User: A phenylalanine on a helix, with a lysine and a tyrosine one turn away, marks the site on this bacterial ester cyclase. How does the starting nanobody engage it?

Target: MTINEMKRLARQSLELWSSESSGRAEDVFAPDYLNHQEPAAAGGTKGVNLDGWKGIVAECHTAFSDFDVTILTQIAEGDMVATRWQFGATQTGEYLGHPPSGKRATWTGIQIDRFADGKISESWVDWDKYRLFKDLDFLD

Starting nanobody: QLQLVESGGGLVQAGGSMRLSCAASGTDNYILAGWHRQAPGKQRELVAKILLGHISYDDSVKGRFTISRDNTKNTVYLQMNSLKVEDTAVYYCAAADSNDPFPLYWGQGTQVTVSS

Computed backbone of the complex, before any changes:
């Protein structure tokens, strides 16, 4: 794959979070995709597979509406792309025990994707949970 | 997967004290730990939480209840003082894993009954 093709798929993977998205996860992610969001208990290598990732996105959309995605920065080296992104969304459902607030939050993060066989095979994601919770007034 | 087990509930007289415990397993890195309660015929309500180290309380328990955490035992506590009949409820421990904060995991609940 070219660097430009890898960067494009990385952007598409993040755009699947958008409320306006019509894309398919199978067009971007490998069937054996691993998302390292959840560390396995006791230091294992367990992560979230593609069905688990779809479940996280779906659960996010039960709590948030008007979800938009902005790509800020991308760099690539070898078979990996790092993408700095911004999410914006409105809390229209219950989230972490808090009733719907109608408040809008904007937060940023970085997703690192590894590519194999023309698709994203695994990802690491770090994001600004503090900004999200502060914008929603969960910290007061 | 994060699992939660509550203990410490029971019967207590008004003005008394009680401490609830919530033992966690499956992870030791919570972004949220909290206590909720559900009184008969009412909706479940948040009582106290720790979110990113920030502690907050429902107004009805502020000054009487204290949430705390013992990381060496992977346990969350709710110290309840100056108990009132209105505090009678099933108390549930809830937590979110810092790596997967969308699902809120729940314990089985423990009954607290405050008699006059």
């Amino acid at each position: 794959m070219t660097i430009n093709e890898m960067k494009r798929l990385a952007r598409q993977s993040l755009e699947l979070w958008s409320s306006e998205s019509s894309g398919r996860a199978e067009d971007v992610f490998a069937p054996d995709y691993l998302n390292h969001q959840e560390p396995a208990a006791a230091g294992g290598t367990k992560g979230v597979n593609l069905d688990g990732w779809k479940g996280i996105v779906a659960e996010c959309h039960t709590a948030f509406s008007d979800f938009d995605v902005t790509i800020l920065t991308q760099i690539a080296e070898g078979d990996m792309v790092a993408t700095r992104w911004q999410f914006g969304a409105t809390q229209t459902g219950e989230y972490l025990g808090h009733p719907p607030s109608g408040k809008r939050a904007t937060w940023t993060g970085i997703q690192i994707d590894r590519f194999a066989d023309g698709k994203i095979s695994e990802s690491w994601v770090d994001w600004d949970k503090y900004r999200l919770f502060k914008d929603l007034d969960f910290l007061d | 997967q994060l699992q939660l087990v509550e203990s410490g509930g029971g019967l207590v007289q008004a003005g008394g004290s009680m401490r609830l415990s919530c033992a966690a397993s499956g992870t030791d890195n919570y972004i949220l730990a909290g206590w909720h309660r559900q009184a008969p015929g009412k909706q479940r309500e948040l009582v106290a939480k720790i979110l990113l180290g920030h502690i907050s309380y429902d107004d009805s328990v502020k000054g009487r209840f204290t949430i705390s955490r013992d990381n060496t035992k992977n346990t969350v506590y709710l110290q309840m003082n100056s108990l009132k009949v209105e505090d009678t409820a099933v108390y549930y421990c809830a937590a979110a894993d810092s790596n997967d904060p969308f699902p809120l995991y729940w314990g089985q609940g423990t009954q607290v009954t405050v008699s006059s």

Model: All structures and binding outcomes here are computed, and none is measured. With each chain numbered sequentially, not by an antibody scheme, that residue is target Phe133. The binder meets it with Ile31 of loop CDR1 and Leu51 and Leu52 of CDR2, while CDR3 reaches another helix.

User: What does Asn99Phe do in CDR3?

Model: Binder Asn99 lies against target Gln37, Glu38 and Pro39. Predicted affinity falls sharply, and the variant cannot be placed reliably. A large, nonpolar ring probably suits this mostly polar loop less well than a small amide.

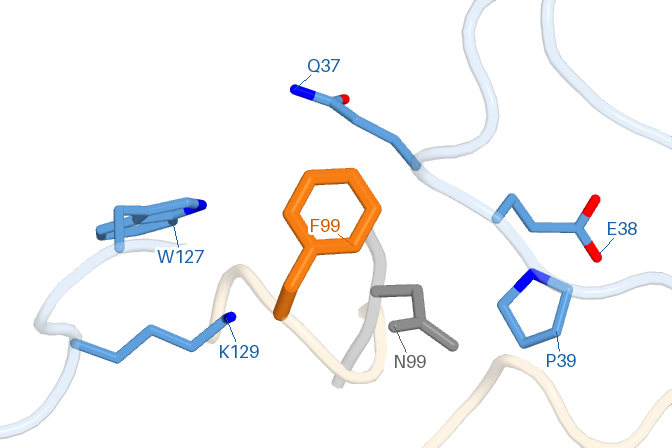
Asn99Phe overlaid on the earlier pose near target Gln37, Glu38 and Pro39, with the old side chain gray, the new one orange and target residues blue. Only one of the repeated predictions is pictured each time, with dashes for its possible hydrogen bonds; the text goes by what most predictions agree on, which may be fewer bonds.

User: How about Leu51His/Phe102Tyr?

Model: Binder Leu51 touches target Phe133, Phe138 and Leu139, while binder Phe102 sits among target Ile56, Glu59, Cys60 and Tyr95. The pair is predicted to be very damaging, leaving no dependable binding geometry. Both substitutions bring polar groups into largely hydrophobic surroundings, so either could be responsible.

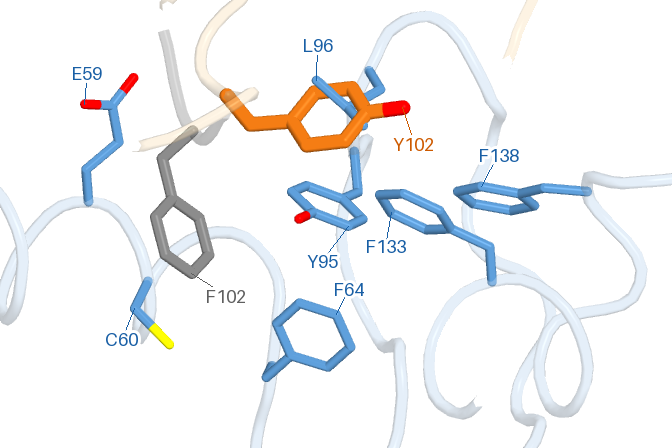
Phe102Tyr overlaid on the earlier pose, with target Glu59, Cys60, Phe64 and Tyr95.

User: And Ile31Leu in CDR1?

Model: The isoleucine rests on target Lys129 and Phe133. This substitution is predicted to be tolerated, with no clear gain. Leucine keeps both contacts, plausibly because it matches isoleucine in size and hydrophobicity. The starting design remains the baseline.

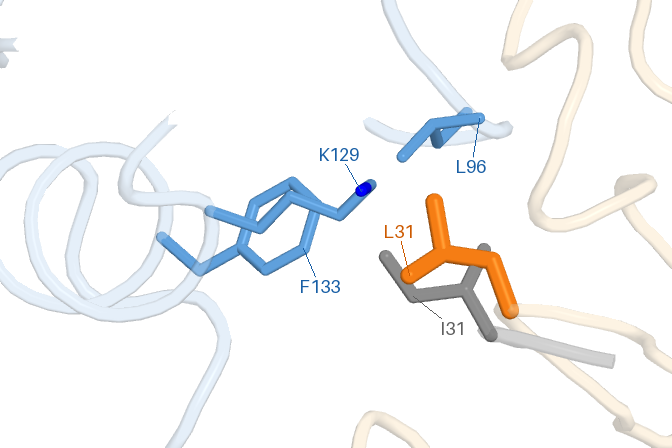
Ile31Leu beside target Leu96, Lys129 and Phe133.

User: What happens with Gly26Arg/Ser56Leu?

Model: Gly26 in CDR1 has no lasting target contact, and Ser56 in CDR2 only grazes target Asp140. There is a large fall in predicted affinity, and the binder's placement becomes uncertain. Losing a flexible glycine might distort CDR1, or leucine might sit poorly beside a carboxylate, but the effects cannot be separated.

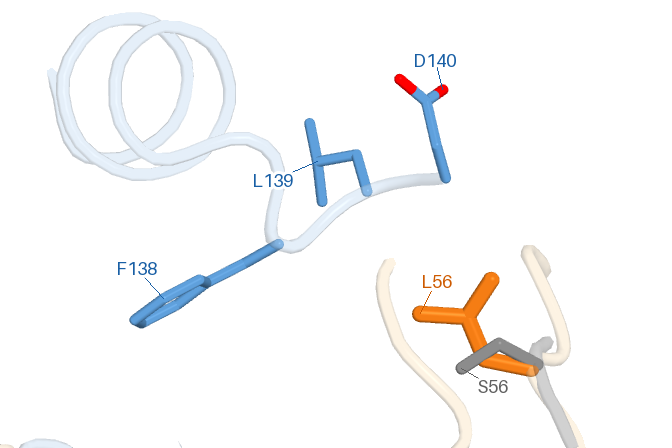
Ser56Leu superimposed on the earlier pose near target Phe138, Leu139 and Asp140.

User: What about Pro103Thr?

Model: Pro103 in CDR3 just brushes target Glu59. The substitution is predicted to be strongly advantageous, and this variant becomes the baseline. Threonine itself still hardly reaches Glu59, so the differences lie elsewhere. Binder Phe102 adds packing against target Phe64, the backbone of binder Pro101 hydrogen-bonds to target Tyr95, and binder Lys49 hydrogen-bonds to target His98. A hydrogen bond from the backbone of binder Ser98 to target Lys129 is lost. Proline restricts backbone geometry, so replacing it may let its neighbours settle against the target's aromatic rings.

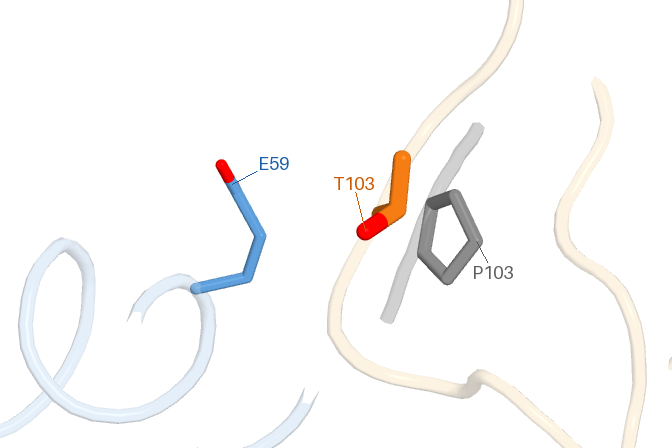
Pro103Thr next to target Glu59.

User: From there, how does Gly26Arg/Thr103Leu fare?

Model: Binder Gly26 still lacks a steady partner, and Thr103 skims target Glu59. Predicted affinity falls far below the baseline, with no trustworthy pose. Gly26Arg has now appeared in two damaging pairs, which casts suspicion on it, although leucine could also disturb CDR3.

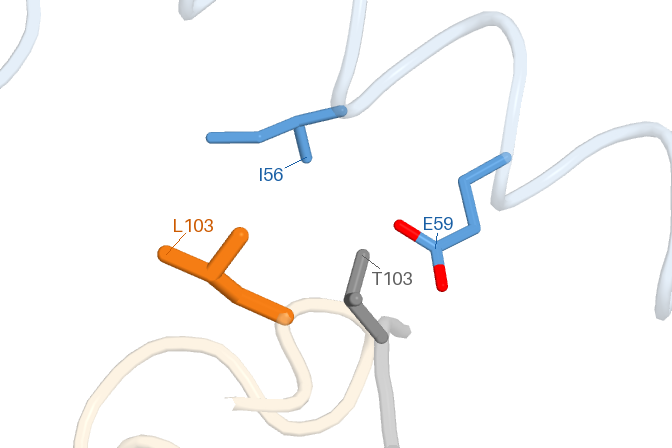
Thr103Leu with target Ile56 and Glu59.

User: What does Asp100Asn do?

Model: Asp100 in CDR3 makes only glancing contact with target Ile56. Predicted affinity is essentially unchanged. Asparagine packs more fully against Ile56, yet neither that contact nor the lost charge seems to matter much. The baseline keeps Asp100.

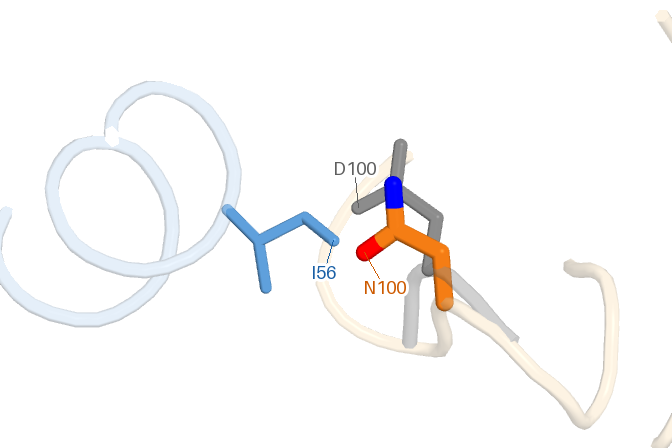
Asp100Asn beside target Ile56.

User: And Asp28Arg?

Model: Asp28 in CDR1 lies against target Ala41 and hydrogen-bonds to its backbone. Arginine here is predicted to be severely damaging, and no convincing complex emerges. A short carboxylate can accept a hydrogen bond from a backbone amide, an arrangement that a long, positively charged donor probably cannot preserve.

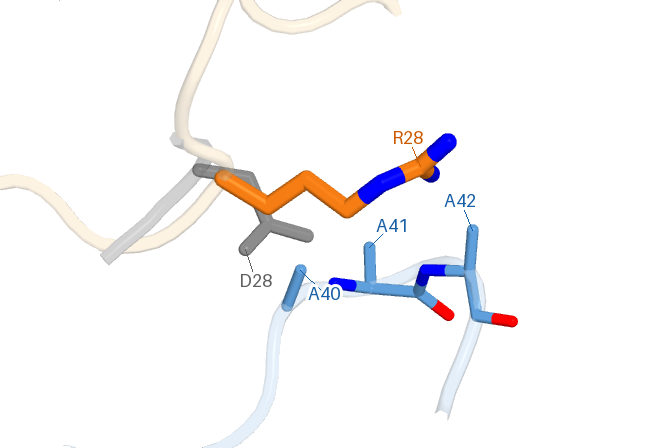
Asp28Arg overlaid on the earlier pose by target Ala40, Ala41 and Ala42.

User: What is the outcome for Ser56Asp?

Model: Binder Ser56 is just within reach of target Asp140. Predicted affinity falls steeply, and the pose is unresolved. Repulsion between neighbouring carboxylates is a likely cause, since charge can matter even where direct contact is slight.

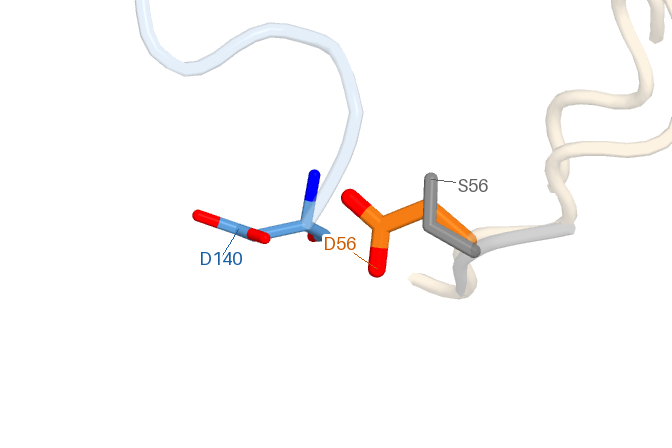
Ser56Asp superimposed on the earlier pose beside target Asp140.

User: How about Ser56His/Asp100Val?

Model: Both binder residues make marginal contacts, Ser56 with target Asp140 and Asp100 with target Ile56. Together the substitutions are predicted to be highly damaging, with no reliable placement. Histidine may be too bulky, or branched, nonpolar valine may reshape CDR3. The contacts do not settle it.

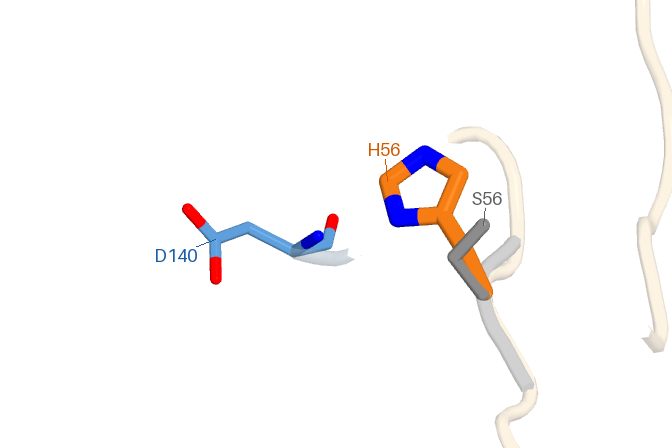
Ser56His overlaid on the earlier pose near target Asp140.

User: And Ser56Asn?

Model: This replaces the same serine at the fringe of target Asp140, and it is predicted to be tolerated, about level with the baseline. Asparagine packs against Asp140 and hydrogen-bonds to its backbone, without evident benefit. Because it resembles aspartate in shape but is neutral, it supports charge as the problem with Ser56Asp. The baseline retains serine.

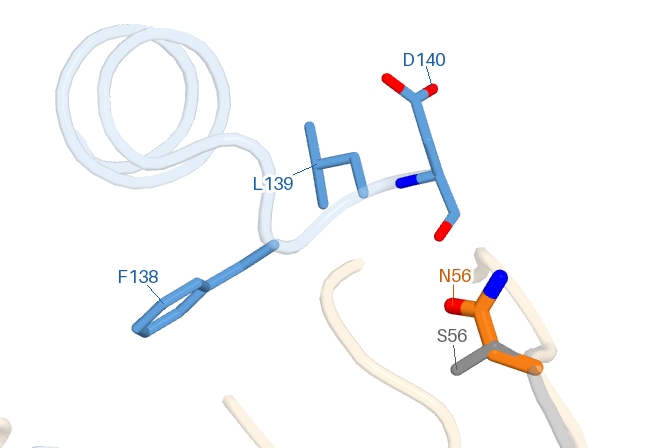
Ser56Asn with target Phe138, Leu139 and Asp140.

User: What does Leu51Ile/His54Leu do?

Model: In CDR2, Leu51 contacts target Phe133, Phe138 and Leu139, and His54 leans on that same Leu139. Predicted affinity rises, and both substitutions join Thr103 in the baseline. Ile51 and Leu54 keep their predecessors' partners. Leucine may match this hydrophobic patch better than polar histidine, and isoleucine's branching may fit it more closely, but neither can be credited alone.

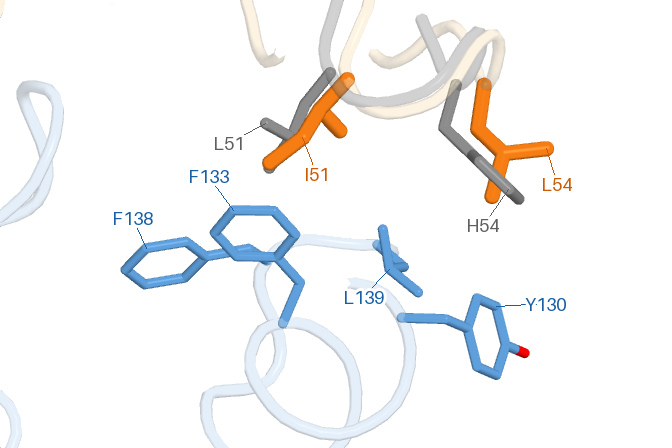
Leu51Ile/His54Leu with target Tyr130, Phe133, Phe138 and Leu139.

User: On that baseline, what about Ile51Leu/Asn99Phe?

Model: Binder Ile51 sits on target Phe133, Phe138 and Leu139. Binder Asn99 touches target Gln37 and Glu38, hydrogen-bonding to the latter's backbone. This variant is predicted to be very damaging and has no dependable pose. Asn99Phe is the likelier cause, given its earlier effect alone and a ring that cannot replace the amide's hydrogen bonding, though the reversion may contribute.

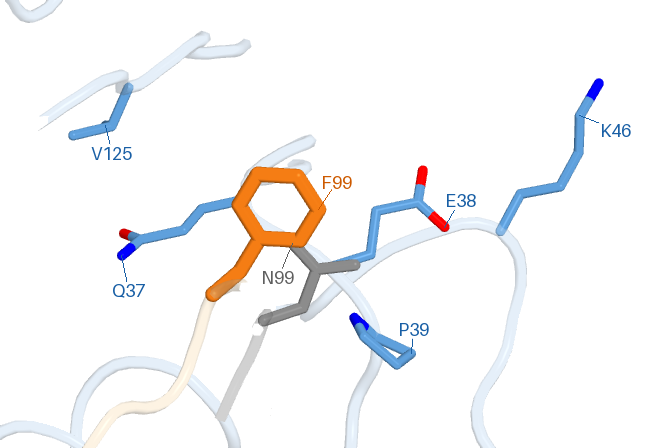
Asn99Phe near target Gln37, Glu38, Pro39, Lys46 and Val125.

User: How does Ser98Arg fare?

Model: Ser98 in CDR3 lightly touches target Glu38 and Lys129. Predicted affinity falls a long way, and the binder's position is left in doubt. Although arginine could in principle pair with the glutamate, its bulk or repulsion from the lysine may dominate.

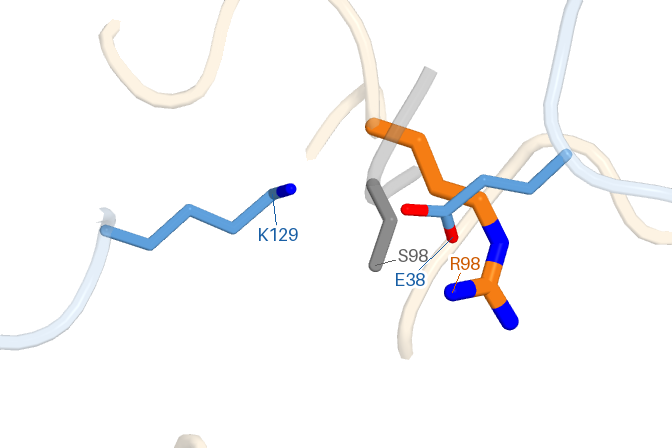
Ser98Arg overlaid on the earlier pose with target Glu38 and Lys129.

User: And Ile31Phe/Ile51Leu?

Model: Both binder isoleucines touch target Phe133, with Ile31 also reaching target Lys129 and Ile51 reaching target Phe138 and Leu139. The pair is predicted to be strongly damaging, and no clear pose results. Earlier baselines accommodate Leu51, so crowding by the ring at position 31 is plausible, but that substitution is not isolated.

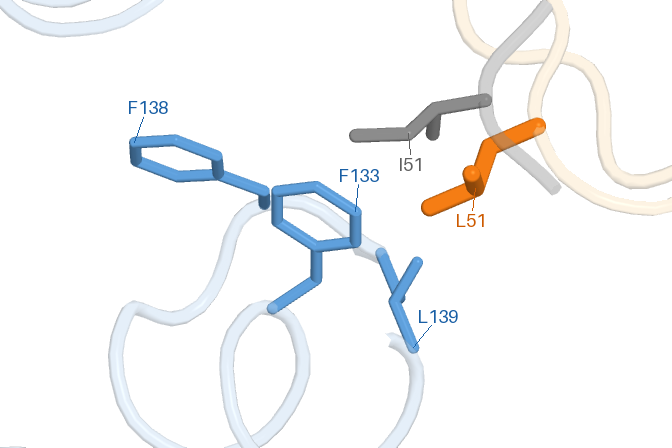
Ile51Leu superimposed on the earlier pose near target Phe133, Phe138 and Leu139.

User: Which design comes out best overall?

Model: It is the one carrying Leu51Ile/His54Leu/Pro103Thr. Its predicted affinity is far above that of the start, and its interface is modelled with moderate confidence.

Final nanobody: QLQLVESGGGLVQAGGSMRLSCAASGTDNYILAGWHRQAPGKQRELVAKIILGLISYDDSVKGRFTISRDNTKNTVYLQMNSLKVEDTAVYYCAAADSNDPFTLYWGQGTQVTVSS

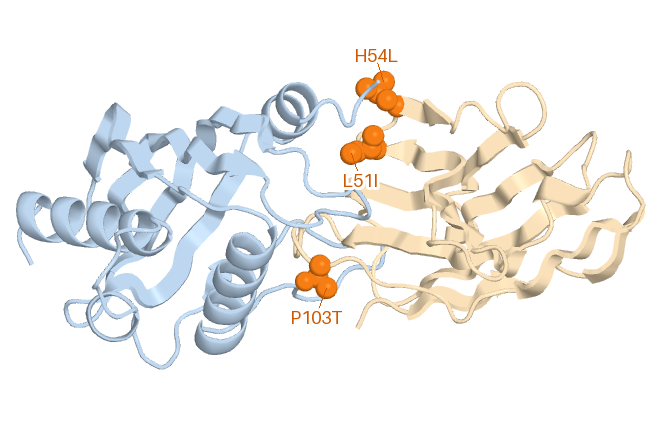
The whole final complex, with the target pale blue, the binder pale orange and the Leu51Ile/His54Leu/Pro103Thr side chains as orange spheres.

User: So what does this target want from a binder?

Model: The predictions favor two hydrophobic contact areas. Around target Phe133, Phe138 and Leu139, they favor aliphatic binder side chains: isoleucine or leucine at 31, plus Ile51, Leu52 and Leu54. In the other area, binder Phe102 nestles among target Trp17, Ile56, Glu59, Cys60, Phe64 and Tyr95, apparently helped by having threonine rather than proline after it. Binder Pro101 rests on target Trp127, and binder Leu32 and Leu104 cover target Leu96.

Polar binder residues complete the modelled interface, with hydrogen bonds from Asp28 to the backbone of target Ala41, from Asn29 and Asn99 to target Glu38, and from Lys49 to target His98 and the Phe138 backbone. Small, neutral serine or asparagine suits binder position 56, and aspartate or asparagine suits 100.

The predictions argue against arginine at binder positions 28 or 98, aspartate at 56 and phenylalanine at 99. Binder Arg26, Phe31, His51, Leu56, His56, Val100, Tyr102 and Leu103 also warrant caution, though each appears only in a pair, so its own effect is uncertain.